User: The target is an NYN domain-containing protein from Actinomycetota.

Target sequence: MKAVVVDGYNLVHSQPRLKAALREGHEQAREALIKELSPLASPGRYDLLMVVFDAAGSSQLEPAVENRLGIIVVYTRRGQSADAFIEAAVKHLVTEAEVEVSTSDRAVRDVCAGFGARPLDPSTLLELGEEASSDISREIQDMKKDNRSPLEDRVSKEVRHLLDEMRYH

Starting binder: MSEEEEIKKIKKKIKKVLKEMEKNGYPIDEEIRKKIIEMMKNPKKLMKLYLVLLVKLILLEIN

Co-folded model of the target and the binder:
Amino acid sequence: MKAVVVDGYNLVHSQPRLKAALREGHEQAREALIKELSPLASPGRYDLLMVVFDAAGSSQLEPAVENRLGIIVVYTRRGQSADAFIEAAVKHLVTEAEVEVSTSDRAVRDVCAGFGARPLDPSTLLELGEEASSDISREIQDMKKDNRSPLEDRVSKEVRHLLDEMRYH
Amino acid sequence: MSEEEEIKKIKKKIKKVLKEMEKNGYPIDEEIRKKIIEMMKNPKKLMKLYLVLLVKLILLEIN
């Protein structure tokens, strides 16, 4: 199993076109990043692609987990550090997977390397996403004859409904 | 390791995560537990289910 844990706003700020999307709002920047990375999600290069956003520019009071375009998107609670979540997630995942961590924050990279994760430069991750997007476009053209499987949509809804039910009562 | 052994290993980890979630104060009632067990019958869903539950546990742990 291959996994990557991505520091969401760190990547947004590291890339001029994603940083420019912040002018439209934090939601627009998040959507742009998720869209660029989605070609890498399963069944792509990574079995797990996780993107972590802290509460910056968010009106959300509660932490959330979403599945968006095959990406696990984590929103931390206000006052809760994305760095703390990333370090804890990597610590858990390295026992199960080959884990990469994508952030320009050297302190986070060093802690995660101590757990056994490999650093992956933000620019390299985004280049991999761009390359994978080209490959998917070719596959879609080849799949004009085949219908989409509605089963994958049902699985995503079931997991999302489970997450919603596990909210605090 | 065989595919069956990996499936058994992932199922054990899901059960461990659920126990740790209860230990950290997240209530997992009988209805939610039954739904998770039903989802565990599909081997293709196991890894994604495990990862989503693990994320929930981490969010509880760092609070």

Expert: Every structure and outcome here is predicted, and none is measured.

User: Would ordering the binder variant V52→L/I58→V give me a better predicted binder?

Expert: No, a roughly equivalent one, so the starting design stays. L52 keeps target V159 and trades L163 for I72. The smaller V58 still reaches target F85, A88, A89 and H92.

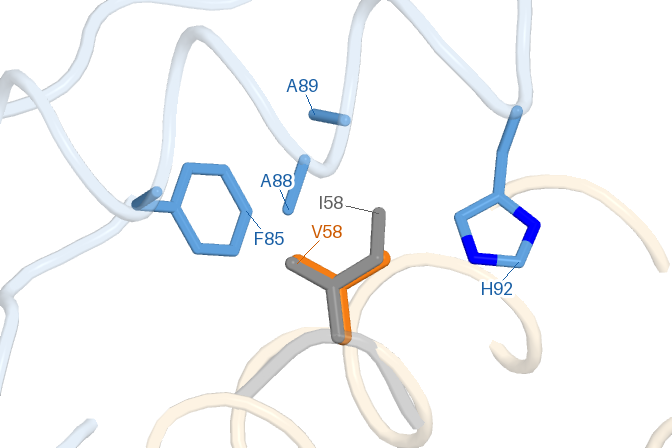
Binder I58→V beside target F85, A88, A89 and H92, with the old side chain gray, the new one orange and target residues blue. Each close-up shows one of several predicted models, with close polar atoms joined by dashes; the description keeps to bonds found in a majority of the models.

User: Does K35→V/L59→Y compromise predicted binding?

Expert: No, it's a predicted improvement, and both substitutions carry forward. V35 gives up a salt bridge to target E165 for nonpolar contact with L162. Y59 keeps target P63 and F85, adds R77, and forms backbone hydrogen bonds with Y75 and Q80. Tyrosine may suit this mixed surface, though either substitution could be responsible.

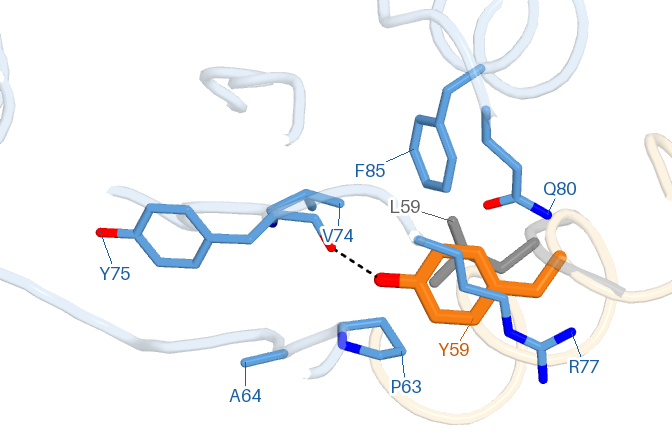
L59→Y among target P63, Y75, R77, Q80 and F85.

User: Does L46→A/K56→L make the modelled binding better?

Expert: Yes, predicted binding goes up, making this the best design so far. Binder K56 sits near the like charge of target R77, whereas L56 lies against target V65, L163 and M166. Replacing repulsion with hydrophobic contact probably helps, although the binder also shifts. Position 46 has no lasting contact either way.

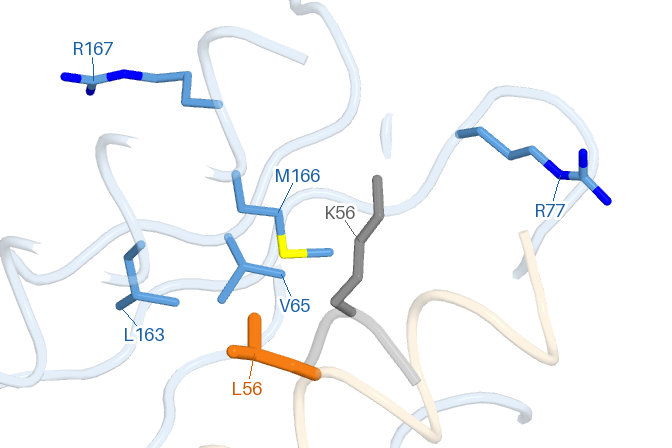
K56→L near target V65, R77, L163 and M166.

User: Which direction does predicted binding move with P27→N/L60→M?

Expert: Sharply downward in the prediction. Neither original residue holds the target; N27 only grazes target H169, and M60 adds no contact. Binder K48 and N63 lose hydrogen bonds, but the local contacts don't explain the drop.

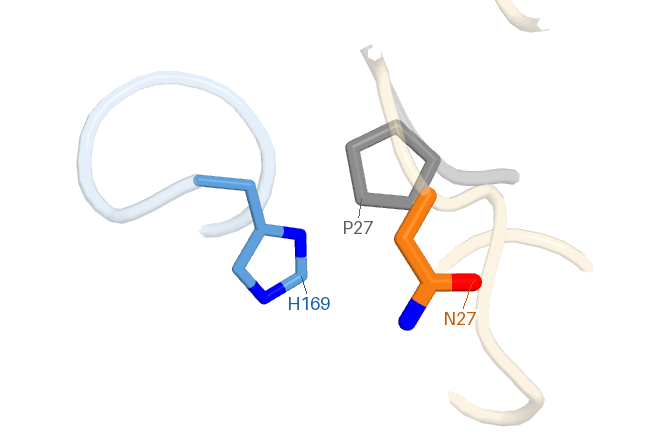
P27→N near target H169.

User: Would ordering K13→E/E38→D get me a better predicted binder?

Expert: No, a far worse one is expected. Reversing the charge in the binder's first helix removes the salt bridge from K13 to target E96, a plausible cost. D38, like E38, remains near the negative target E158.

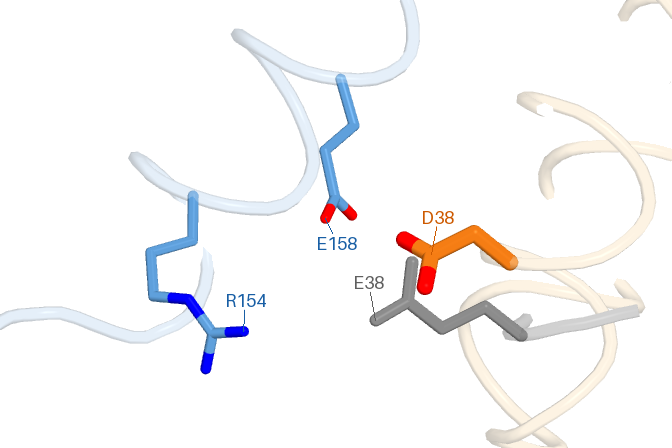
E38→D near target R154 and E158.

User: Does Y26→F/L56→W compromise modelled binding relative to the best design so far?

Expert: Yes, it is predicted to. Lacking the hydroxyl, loop residue F26 still touches target M166 but loses the hydrogen bond to its backbone. W56 meets the same target residues as leucine, so its bulk brings no new partners.

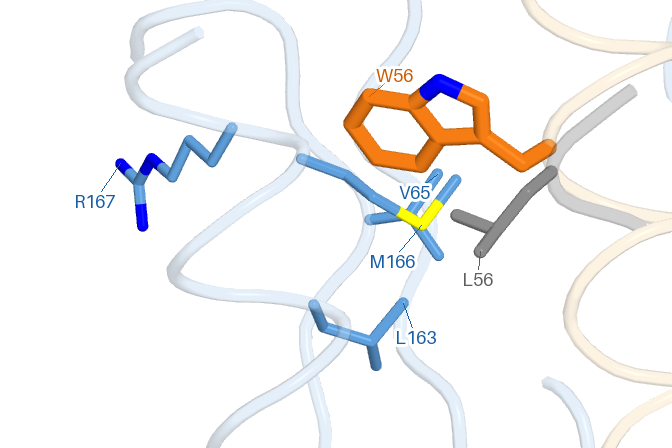
L56→W beside target V65, L163 and M166.

User: Quick question: does Y50→R/I58→Y improve predicted binding?

Expert: No, it is predicted to be far worse. Y50 hydrogen-bonds to target E96, and I58 nestles among target F85, A88, A89 and H92. The variant cannot be placed reliably, so its new contacts are unknown.

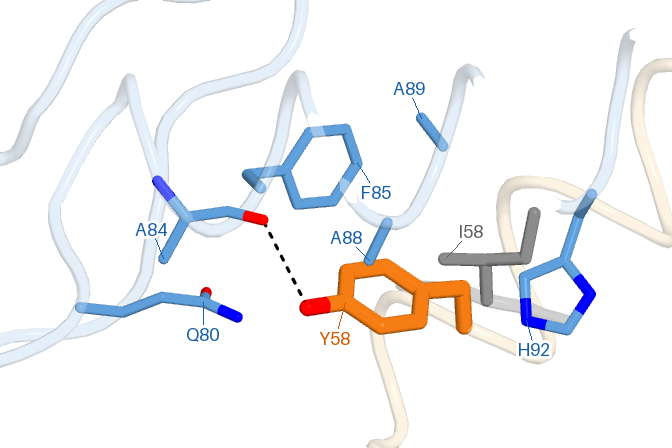
I58→Y with target F85, A88, A89 and H92.

User: Which way does computed binding move with M47→R/V52→A?

Expert: Upward in the prediction, and both substitutions are kept. R47 retains target M1 and trades contact with E96 for a salt bridge to D47, a plausible source of the gain. The smaller A52 keeps target I72 but lets go of V159.

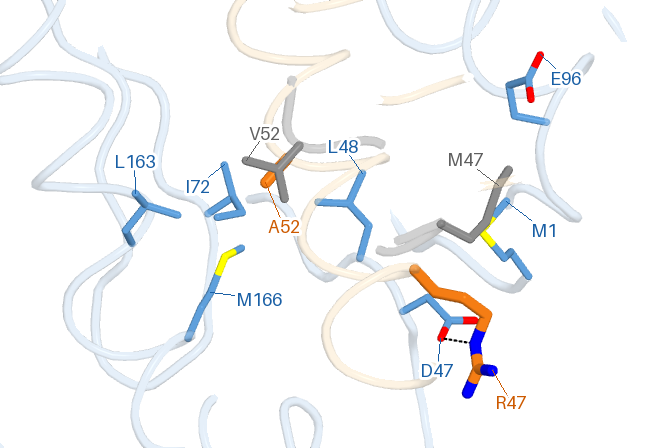
M47→R and V52→A near target M1, D47, I72 and E96.

User: Would Y26→M/I58→A give me a better predicted binder than I have now?

Expert: No, the prediction is far worse. Y26 rests against target V155 at this stage, while M26 only brushes M166. Shortening I58 to alanine exchanges target H92 for A88 and probably leaves that patch underfilled.

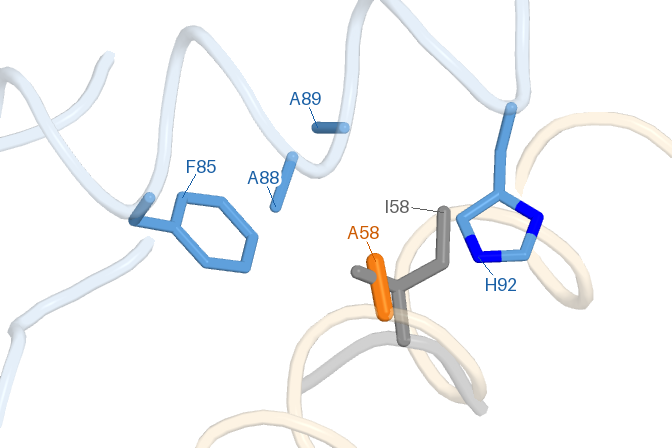
I58→A beside target F85, A88, A89 and H92.

User: Does M39→L/I58→A compromise predicted binding?

Expert: Yes, the computed loss is large. L39, in the second helix, keeps target M166 and swaps L163 for R167. A58 loses target H92 and holds only A89, while binder Y50 loses its hydrogen bond to target E96.

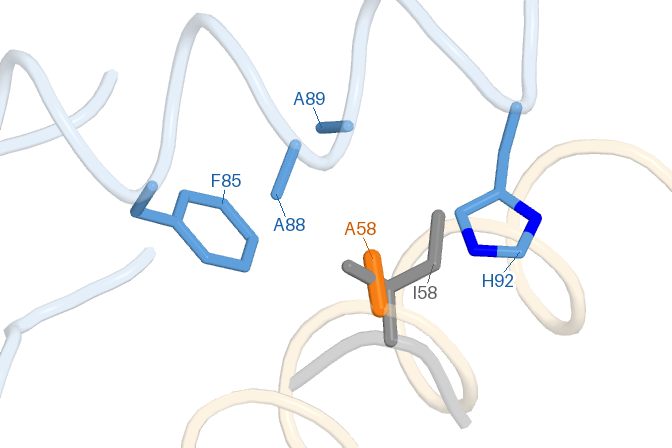
I58→A with target F85, A88, A89 and H92.

User: Does E6→K/K45→A/I58→A make the modelled binding stronger?

Expert: No, it is predicted to bind much worse. Position 6 makes no lasting contact either way. A45 touches target V155 but gives up lysine's hydrogen bond to the R167 backbone. A58 again misses target H92, and the salt bridge from binder R47 to target D47 disappears.

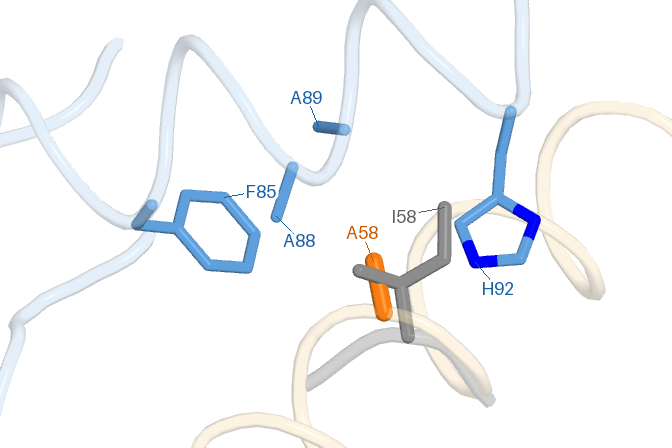
I58→A near target F85, A88, A89 and H92.

User: Where does predicted binding go with K45→A/Y50→L?

Expert: Downward, as computed. A45 again forfeits the hydrogen bond to target R167. L50 only skims target M1 and E96 and cannot make tyrosine's hydrogen bond to E96. Either polar loss could matter.

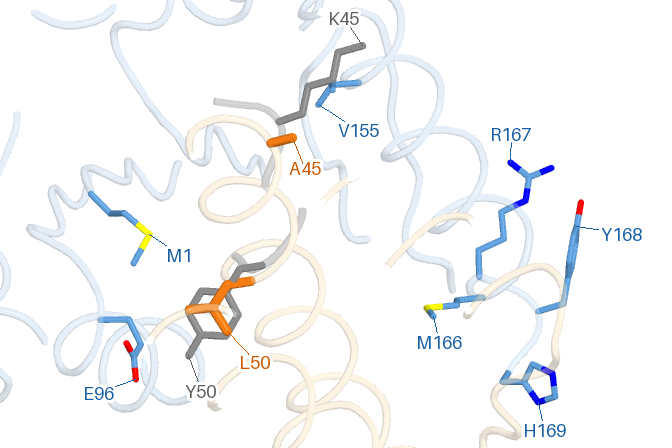
K45→A and Y50→L near target M1, E96, V155 and R167.

User: Would ordering M21→L/Y59→L give me a better predicted binder?

Expert: No, a worse one is expected. Position 21 loses only faint contacts. L59 keeps most of tyrosine's neighbors but loses target R77 and the backbone hydrogen bonds to A64 and Y75, suggesting that this site rewards more than hydrophobic contact.

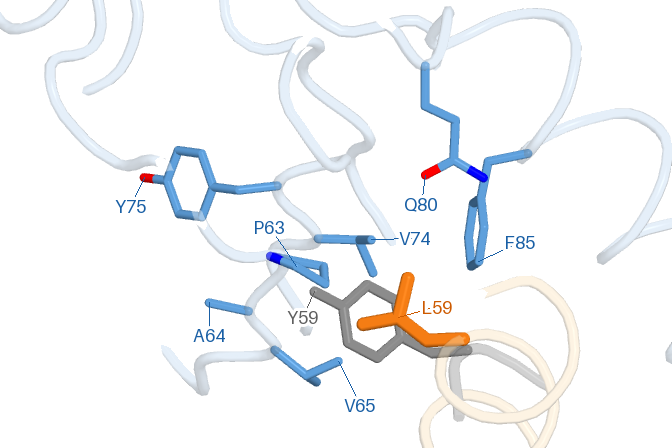
Y59→L among target P63, A64, V65, V74, Y75 and F85.

User: Does K12→E/N42→D/I58→A compromise computed binding?

Expert: Yes, severely in the prediction. Positions 12 and 42 have no persistent target contact before or after. A58 once more loses target H92, and binder Y59 loses its hydrogen bond to target Y75. The recurring alanine is the likeliest cause, though it is not isolated.

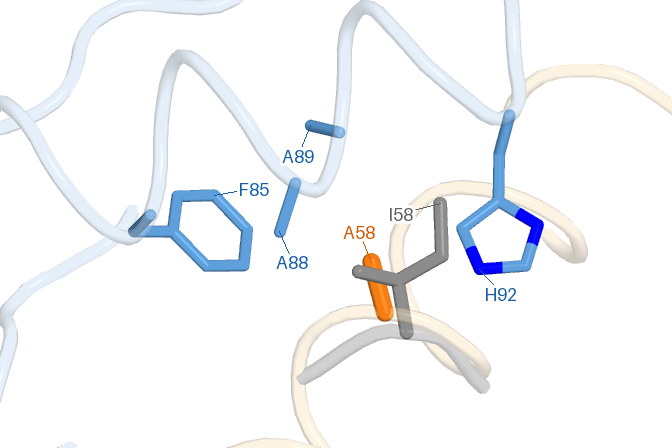
I58→A alongside target F85, A88, A89 and H92.

User: Quick question: does M21→I/I62→L improve predicted binding?

Expert: No, predicted binding stays about the same, and neither substitution is kept. I21 sheds methionine's faint contacts with target V155 and V159, while L62 keeps target F85 and adds A88.

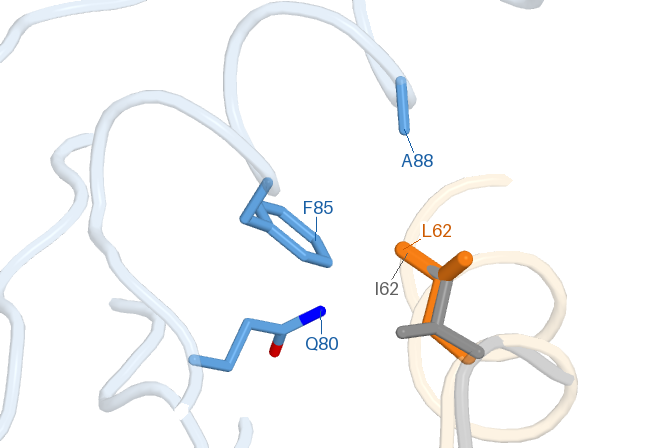
I62→L near target Q80, F85 and A88.

User: Which direction does modelled binding take with K13→Y/L51→V/I58→M?

Expert: Steeply downward in the prediction. The substitutions remove the charge paired with target E96, shorten a side chain touching target M1, D47 and L48, and reshape the one against A89 and H92. No trustworthy arrangement emerges to show which matters.

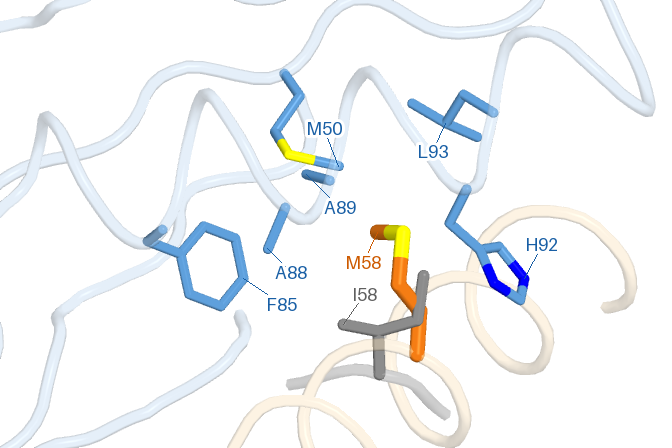
I58→M with target M50, F85, A89, H92 and L93.

User: Would L49→D/I58→L be a better binder to order, going by the predictions?

Expert: No, it is predicted to be far worse, and its placement is too uncertain to read contacts. L49 lightly touches the nonpolar target L163 and M166, where a charge may be unwelcome. L58 branches differently from isoleucine and may fit target A89 and H92 poorly.

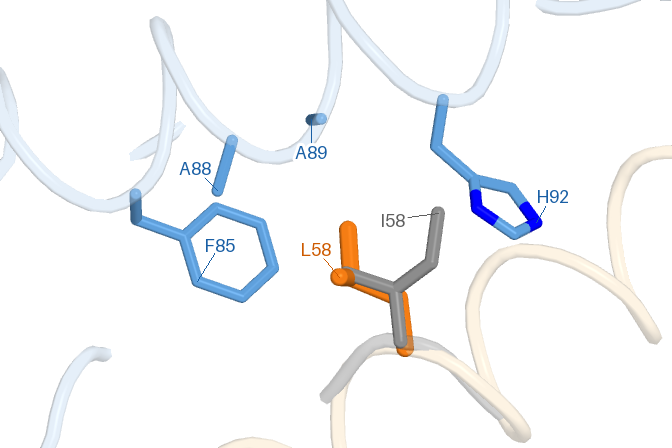
I58→L beside target F85, A88, A89 and H92.

User: Does E20→Q/K44→E/L49→A compromise predicted binding?

Expert: No, it's a predicted improvement and becomes the best design so far. E44 keeps target P43 and adds a hydrogen bond to the G44 backbone. A49 grazes target L162 instead of L163 and M166, and position 20 stays out of contact. Binder Y26 also regains hydrogen bonds to the backbones of target M166 and R167, so the gain may be partly indirect.

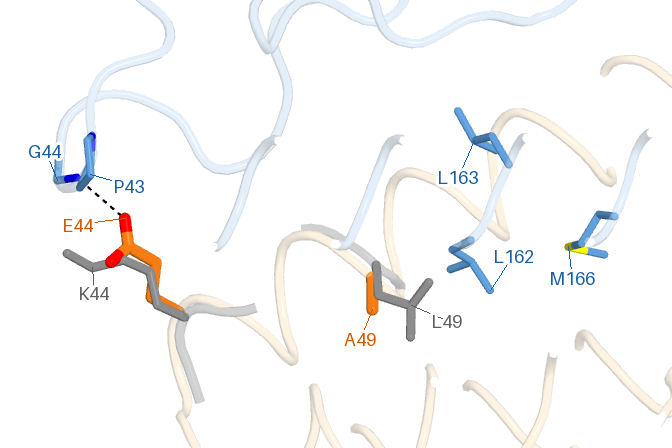
K44→E and L49→A near target P43, G44, L162, L163 and M166.

User: On this background, does Y26→M/I58→A improve modelled binding?

Expert: No, it is again predicted to bind far worse. M26 loses tyrosine's hydrogen bonds to target M166 and R167. A58 gains target A88 but loses F85 and H92, and the binder changes position.

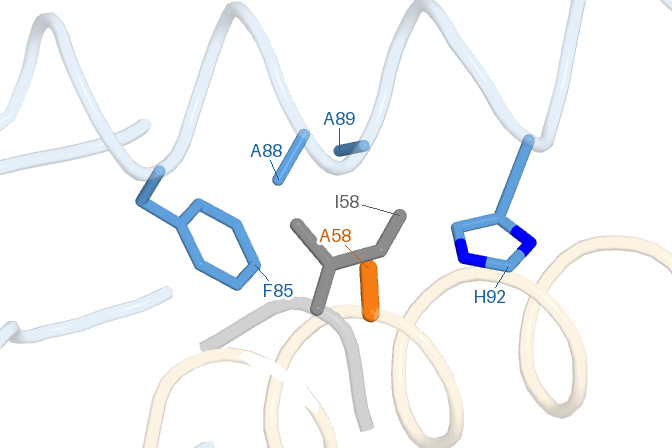
I58→A among target F85, A88, A89 and H92.

User: Which design comes out best overall?

Expert: The one carrying E20→Q/K35→V/K44→E/L46→A/M47→R/L49→A/V52→A/K56→L/L59→Y. It is predicted to bind far better than the start, with a confidently modelled interface.

Final binder: MSEEEEIKKIKKKIKKVLKQMEKNGYPIDEEIRKVIIEMMKNPEKARKAYLALLVLLIYLEIN

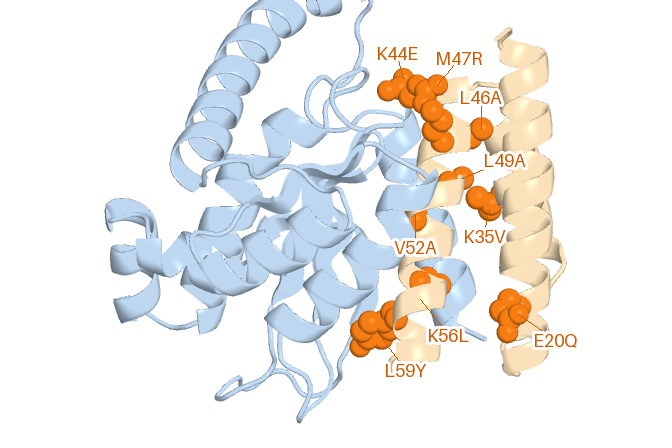
The final complex, with the target pale blue, the binder pale orange and side chains that differ from the start as orange spheres.

User: What does this target want from a binder?

Expert: The predictions favor a third helix with well-fitted hydrophobic side chains and polar anchors, though grouped substitutions make each preference an inference. Binder position 58, facing target F85, A89 and H92, appears to need a compact, beta-branched residue: isoleucine, with valine tolerated. Position 59 favors tyrosine, which combines nonpolar contact with hydrogen bonds to the target backbone, and position 56 favors leucine against target V65 and M166.

Around that core, the favored pairings are binder R47 with target D47, binder K13 and Y50 with target E96, and binder E44 with the target G44 backbone. Binder Y26, V35, M39 and K45 hold the target's C-terminal region through hydrogen bonds, hydrophobic contact and a salt bridge. Alanine suffices at binder positions 46, 49 and 52.

The predictions argue against alanine, leucine, methionine or tyrosine at 58, against replacing the tyrosines at 26, 50 and 59, and against a negative charge at 13 or 49 or a positive one at 56.